The binder covered a positively charged surface of CymR, a helix-turn-helix transcriptional regulator from Bacillota. This surface comprised a helix rich in arginine and lysine, together with neighbouring strands and a glycine-rich loop. The binder was a nanobody of 120 residues, numbered here sequentially along the chain rather than by an antibody scheme. All structures were modelled, and all effects on binding were predicted from those models rather than measured.

Target sequence: MRITQETDYAFRIVSYLAKNEGKVVGASQIAENEGVTKRFTLRILRKLNLAGITDAKRGSKGGYYLKKPKEDITLYDVIVAVDGPIVINRCLQGDDFCTKNKVSEVKNCKFHITLATVQSNIIKMFKNQTIDNFI

Starting binder sequence: QVQLQESGGGLVQPGGSLRLSCAASGSISDILIVGWYRQTPGNQRELVATIDIDDSINYADSLKGRFTISRENAENTVYLQMNSLKPEDTAIYYCKYELHSDSDRLYDYWGQGTQVTVSS

In silico complex, binder last:
Amino acid sequence: MRITQETDYAFRIVSYLAKNEGKVVGASQIAENEGVTKRFTLRILRKLNLAGITDAKRGSKGGYYLKKPKEDITLYDVIVAVDGPIVINRCLQGDDFCTKNKVSEVKNCKFHITLATVQSNIIKMFKNQTIDNFI
Amino acid sequence: QVQLQESGGGLVQPGGSLRLSCAASGSISDILIVGWYRQTPGNQRELVATIDIDDSINYADSLKGRFTISRENAENTVYLQMNSLKPEDTAIYYCKYELHSDSDRLYDYWGQGTQVTVSS
Repeated sequence: MRITQETDYAFRIVSYLAKNEGKVVGASQIAENEGVTKRFTLRILRKLNLAGITDAKRGSKGGYYLKKPKEDITLYDVIVAVDGPIVINRCLQGDDFCTKNKVSEVKNCKFHITLATVQSNIIKMFKNQTIDNFI
Repeated sequence: QVQLQESGGGLVQPGGSLRLSCAASGSISDILIVGWYRQTPGNQRELVATIDIDDSINYADSLKGRFTISRENAENTVYLQMNSLKPEDTAIYYCKYELHSDSDRLYDYWGQGTQVTVSS
């Protein structure tokens, strides 16, 4: 498992909006503050919007803002919005790329069970961290 | 200061095809979402298809396979290819651009609408 560059920037974007909670922020302002191109910022904001984390106000006084309180946005919410659910091994994706397991019941594999437990704990750790802790 | 020009509608027999186009011009810095919607009398405007800034395409489930959305980036033009047309496809079709203007503000622009009529 590796946090992508896109997820890393998404954490920065969401943190910046959280620091400006109650205001709308322009896309160019976000991009400049976070050291990212405007186009890359807009692509991330689109993914965050589809996940219900951010929204945009139209018009001459418009801009971007958090759709949820910063206390209700977890790090896992941001990860899922940008990269999808955390999967630490291929056997946990529901595909059968396990070269050892020739039977249909992957759930009996001790490595599979252990890795599923580790993954669950990683997810819980990210779900326990909200954006307001990082501003 | 953004102008939309729609074309390609008209009258067609069942099973026929039409291609709609919508060109955007004016003060555009970034296009976030472009797409097609349609409206029948007495009903709300419904989604047909969209293309997002990351080139992701979304279709209404009932239209998947018969309709294809595409765009020409150099000319800010979006197309809707409609095949195997049915009488229930009769509607006014609208293009929509969600975009940033040169002033870094987000606006939605709607086309004026193009009538598509599929005679029974």

In the starting model, the nanobody's CDR1 and CDR2 loops lay against the target helix from Lys38 to Arg46, while CDR3 reached target Ser28, Tyr64 and the loop beginning at Arg58. Each mutant was compared with the parent sequence, meaning the best design up to that point. All replacements were in the binder.

Binding under D30S+I33T+D52F+E98N was predicted to be severely impaired. Binder Asp30, Asp52 and Glu98 had formed salt bridges with target Lys38, Arg46 and Arg58, respectively, and Ile33 had packed against Arg46. The mutant could not be placed reliably, plausibly because three complementary charges disappeared together.

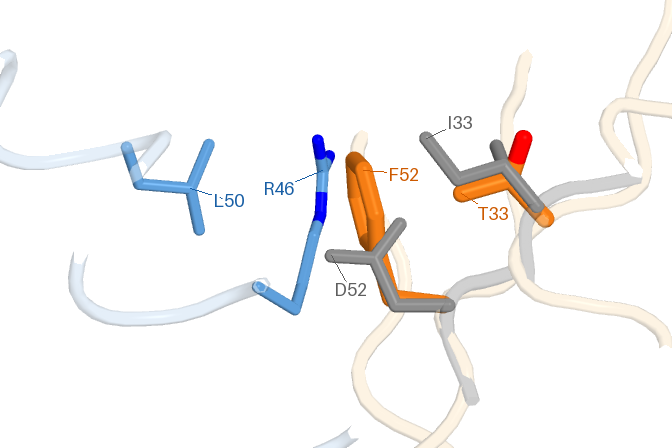
D52F and I33T are overlaid on the parent complex, with old side chains in gray, new ones in orange, and target Arg46 and Leu50 in blue. Here and below, any dashes link polar atoms that lie close in one sampled model; the description keeps to bonds found in a majority of the models.

Once R105H was introduced, the nanobody became a tighter binder in the prediction. In CDR3, Arg105 had packed against target Gly59 and Ser60 and hydrogen-bonded to the backbone of Ser60 and Gly62. Histidine kept the packing and bonded to the backbone of Gly59 and Ser60 instead. A compact, largely uncharged ring may have suited this loop on a basic surface. R105H was carried forward.

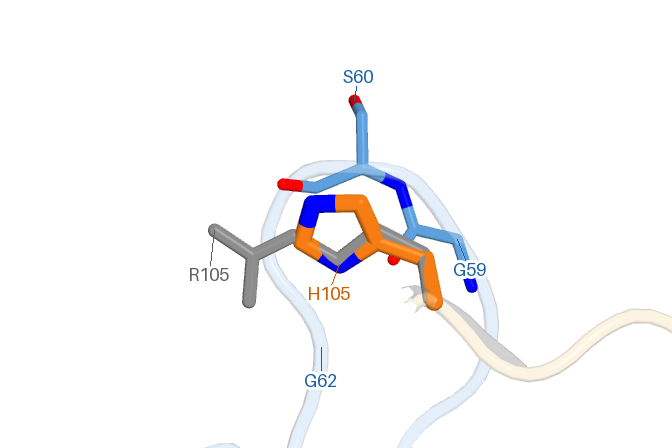
R105H is shown beside target Gly59, Ser60 and Gly62.

The computed affinity of I53F+H105E+L106I+Y107T came out far behind that of the parent sequence. Binder Phe53 lacked the isoleucine's contact with target Arg46, Glu105 lacked the histidine's backbone hydrogen bonds, and Thr107 no longer rested on Gly59. Ile106 kept the leucine's contacts and added target Tyr64, but CDR1 lost its hold on Lys38. The changes were too widespread to blame on one replacement.

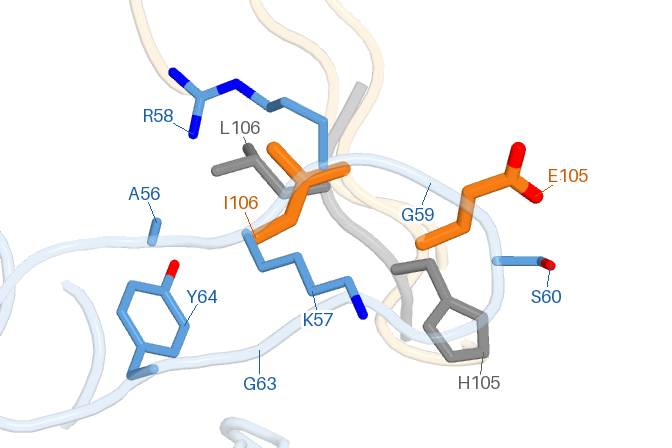
L106I and H105E are shown near target Arg58, Gly59, Ser60 and Tyr64.

D54L was predicted to render the binder far less potent than the parent sequence. Asp54 in CDR2 had only grazed target Arg43 and Lys47, yet the mutant yielded no dependable model of the complex. Such slight contacts did not explain so large an effect.

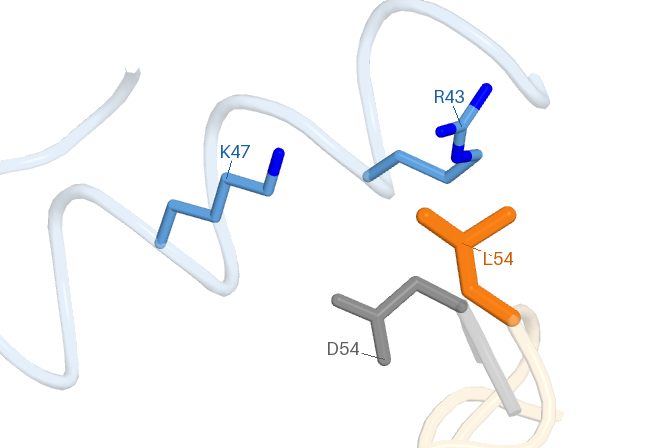
D54L is overlaid on the parent complex beside target Arg43 and Lys47.

After I33Y+I53L+Y107R+D108N, the expected affinity was much lower, and the binder's position became uncertain. Binder Ile33 and Ile53 had fitted against the target helix, Tyr107 had covered Gly59, and Asp108 had paired with Arg58. Removing an acid while adding an arginine probably worked against binding to this basic surface.

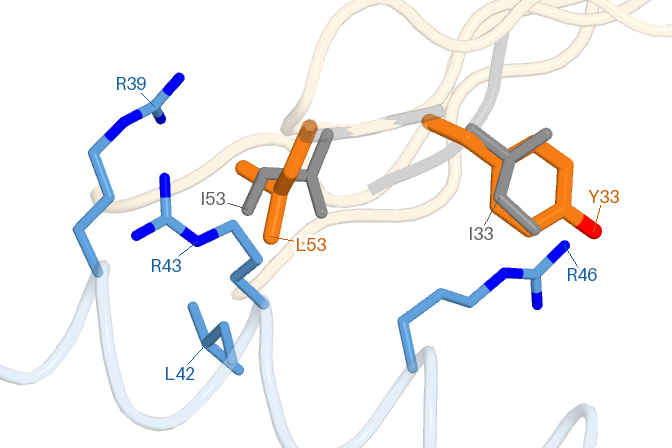
I53L and I33Y are shown with target Arg39, Leu42, Arg43 and Arg46.

Spanning CDR1 and CDR3, D30T+E98R+H100Y+D108G greatly weakened predicted binding and left no credible arrangement of the two proteins. It removed the acid facing target Lys38 and both acids facing Arg58, reversing one charge. It also enlarged binder His100, which had packed against target Leu42 and hydrogen-bonded to Tyr64.

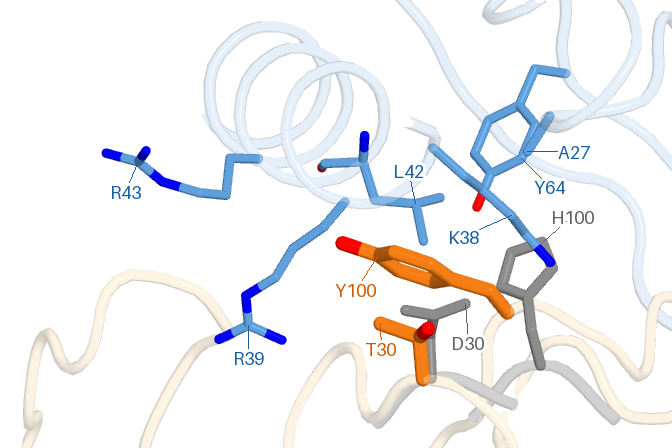
H100Y and D30T are overlaid on the parent complex near target Lys38, Leu42 and Tyr64.

Binding under L32I+H105F was predicted to improve. Binder Ile32 packed against target Leu42 just as leucine had. Phe105 gave up the histidine's hydrogen bonds but still lay on target Gly59 and Ser60, where the absence of a glycine side chain may have let a flat ring settle against the backbone. Binder Asp30 also gained a salt bridge with target Arg39. Both replacements were carried forward, although their contributions could not be separated.

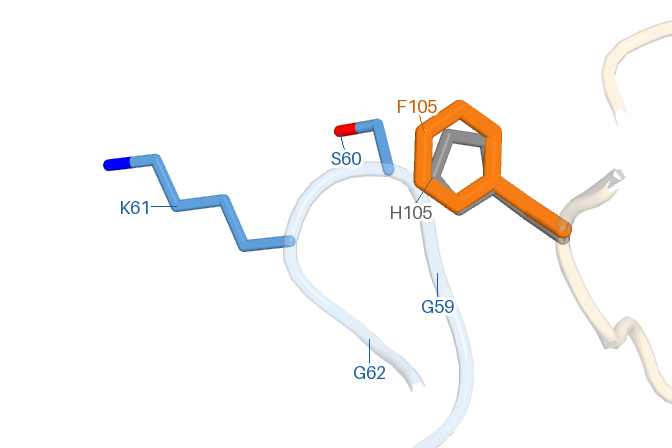
H105F is shown against the target loop from Gly59 to Gly62.

Once S29Q+I33E+H100V+F105S was introduced, the nanobody was expected to be a much weaker binder. Its Gln29 preserved the hydrogen bond to target Lys38, and Glu33 exchanged packing on Arg46 for a salt bridge. However, Val100 lost target Tyr64, and Ser105 offered a hydrogen bond to the Ser60 backbone in place of ring packing. The new polar contacts apparently could not repay the lost packing and the loss of binder Asp30's bridge to Arg39.

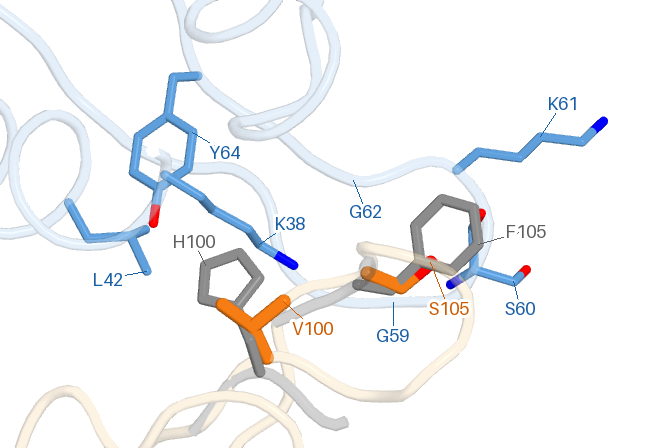
H100V and F105S are shown with target Leu42, Gly59, Ser60 and Tyr64.

The predicted affinity of I32M came out about even with that of the parent sequence. Methionine packed against target Leu42 as isoleucine had, suggesting that this CDR1 position accepted hydrophobic side chains of different shapes. The parent sequence was retained.

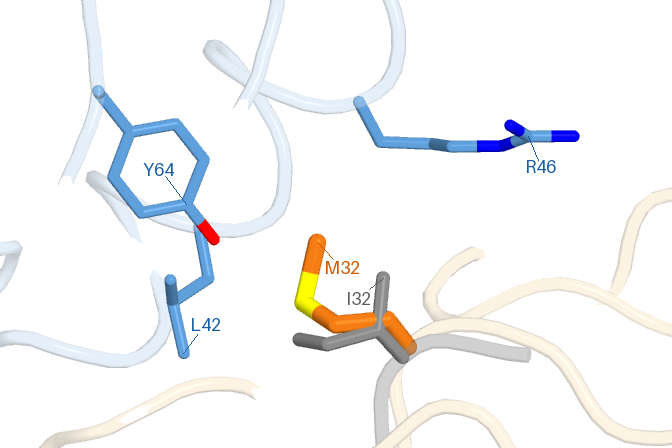
I32M is shown beside target Leu42, Arg46 and Tyr64.

I33H+D54P+S101I+L106W rendered the binder far less potent in the prediction, with no trustworthy placement on CymR. In the parent, Ile33 had packed on target Arg46, Asp54 now paired with Arg43, and Ser101 only brushed Lys38. Binder Leu106 had lain on target Arg58 while forming a backbone hydrogen bond with Gly59. A bulky tryptophan there, or a rigid proline in CDR2, could have disturbed the fit.

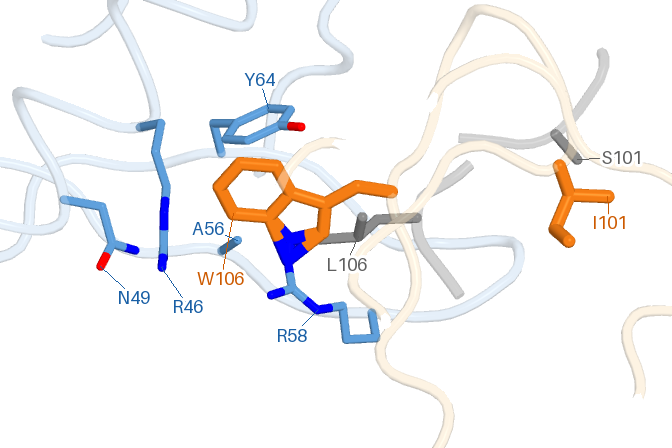
L106W and S101I are shown with target Arg46, Ala56, Arg58 and Tyr64.

After F105E, the computed affinity was much lower. Glutamate still touched target Ser60 but lost the ring's packing on Gly59, and binder Arg71 came close to the like-charged target Arg39. An acid was therefore not useful everywhere on this basic target, probably because position 105 faced loop backbone and found no charged partner.

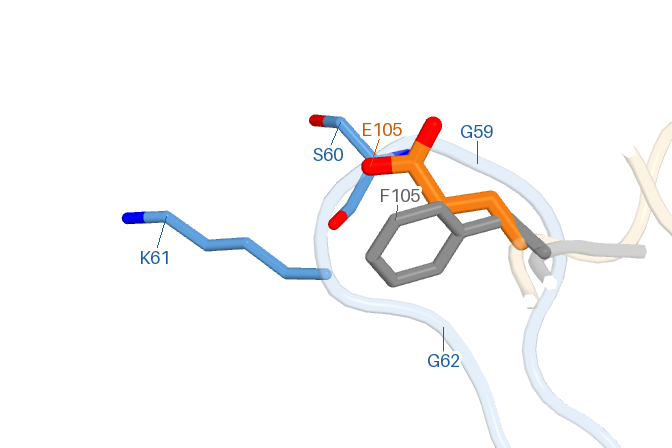
F105E is shown beside target Gly59, Ser60, Lys61 and Gly62.

Touching all three CDRs, I32V+I33Y+D52R+S101G sharply weakened predicted binding, and no convincing complex emerged. Binder Ile32 had packed on target Leu42, while Ile33 and Asp52 had both engaged Arg46. Putting arginine in place of that salt-bridge partner would be expected to cause repulsion, although the other replacements may have contributed.

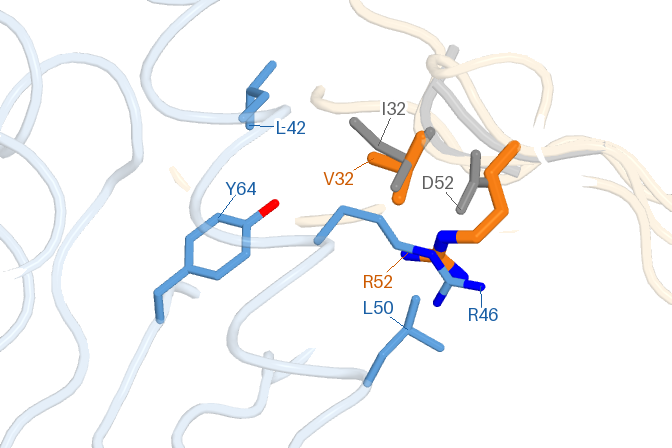
D52R and I32V are overlaid on the parent complex near target Leu42 and Arg46.

Binding under I53F+H100S was predicted to be impaired. Binder Phe53 kept target Arg39 and Arg43 but exchanged Leu42 and Arg46 for Phe40, while Ser100 lost Tyr64 and scarcely reached Leu42. The binder shifted, and its Ser29 and Asp30 lost their bonds to target Lys38 and Arg39. The original pair seemed better sized to hold the loops around Leu42.

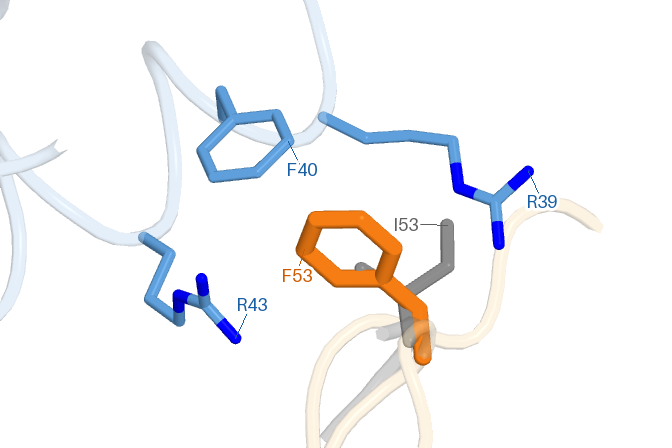
I53F is shown with target Arg39, Phe40 and Arg43, with the parent binder overlaid on the mutant's position.

Once I32L+D108Q was introduced, the nanobody was computed to be a weaker binder. Its Leu32 still packed on target Leu42, whereas Gln108 reduced the salt bridge with Arg58 to a hydrogen bond. Binder Asp52 also lost its packing on target Arg46. The missing charge was a plausible cause, but a cost from returning to leucine could not be excluded.

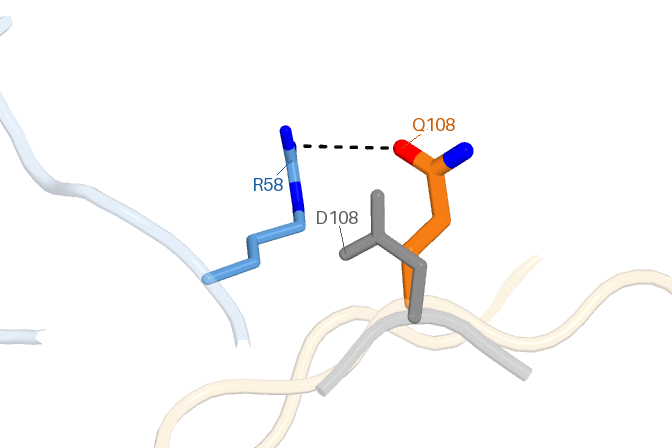
D108Q is shown facing target Arg58.

The expected affinity of D54Y came out behind that of the parent sequence. Tyrosine packed against target Glu6, Arg43 and Lys47 and hydrogen-bonded to Glu6 and the Arg43 backbone. These gains apparently failed to offset the lost salt bridge with Arg43 and the approach of binder Arg71 to target Arg39.

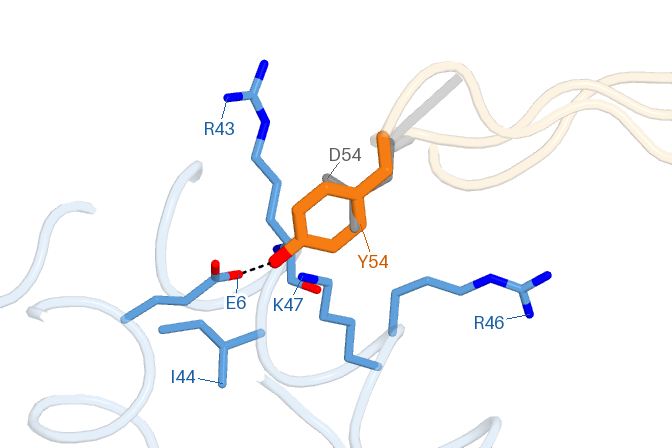
D54Y is shown among target Glu6, Arg43 and Lys47.

I32M+D54L+S56K+S101L was predicted to render the binder more potent. Its Leu54 traded the salt bridge for packing on target Arg43, Arg46 and Lys47, whose long side chains offer hydrocarbon surface beneath their charges. Met32 stayed on target Leu42, while Lys56 and Leu101 only skimmed Leu50 and Lys38, respectively. Binder Ile53 and Tyr107 gained hydrogen bonds involving target Arg43 and Ser60. Because D54L alone had fared badly in an earlier parent, its value probably depended on the surrounding sequence. All four replacements were carried forward.

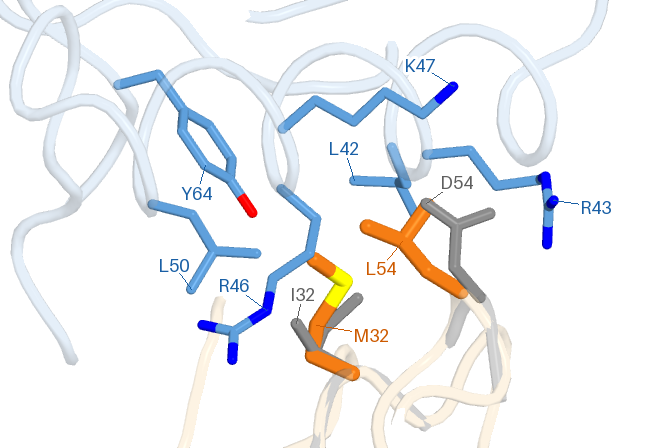
D54L and I32M are shown along target Leu42, Arg43, Arg46 and Lys47.

After D108G, the predicted affinity was far lower, and the binder could no longer be positioned with confidence. This single replacement removed a salt bridge with target Arg58, which binder Glu98 apparently could not hold alone. Glycine may also have made CDR3 more flexible.

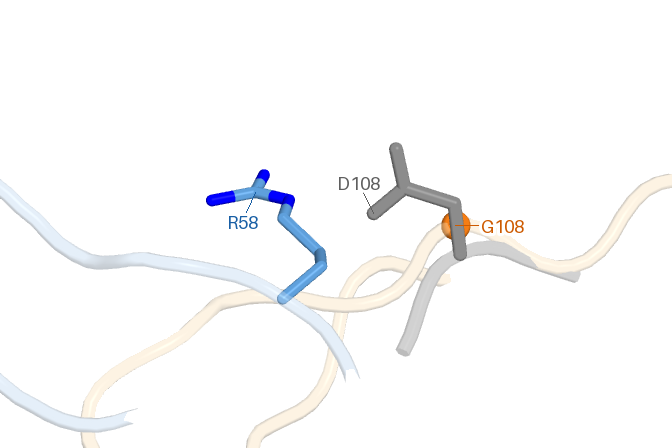
D108G is overlaid on the parent complex beside target Arg58.

The best design overall carried L32M+D54L+S56K+S101L+R105F relative to the start. Its interface was modelled with confidence, and it was predicted to bind far better than the starting nanobody.

Final binder sequence: QVQLQESGGGLVQPGGSLRLSCAASGSISDIMIVGWYRQTPGNQRELVATIDILDKINYADSLKGRFTISRENAENTVYLQMNSLKPEDTAIYYCKYELHLDSDFLYDYWGQGTQVTVSS

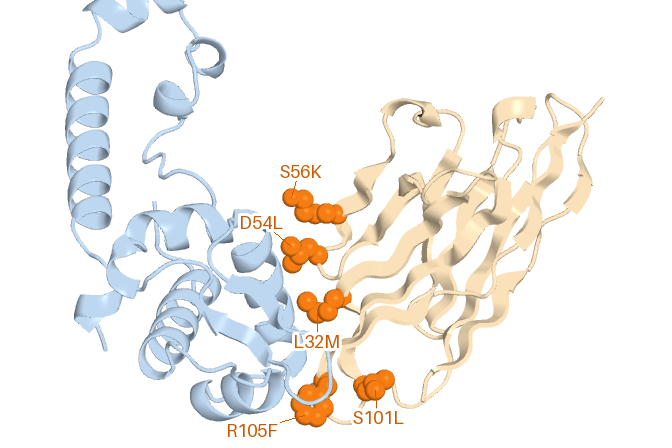
The final complex is shown with the target in pale blue, the binder in pale orange, and side chains that differ from the start as orange spheres.

The predictions favored a binder that met CymR's positive charges with well-placed acids. Asp108 opposite target Arg58 had the most direct support. Glu98 at Arg58, Asp52 at Arg46 and Asp30 near Lys38 and Arg39 were replaced only in combinations, and Asp104 at Lys38 was never varied. Between these charges, the models favored close packing: a medium-sized hydrophobic residue at binder position 32, isoleucines at 33 and 53 against the helix, and His100 between target Leu42 and Tyr64. The target's Gly59–Ser60 loop was best matched by an uncharged ring at position 105, flanked by Leu106 and Tyr107, while leucine at 54 was favored only in company with other replacements. The changes to avoid were removing or reversing the acids facing target Arg58 and Arg46, placing glutamate at 105, and putting bulky aromatic residues at 33, 53 or 54.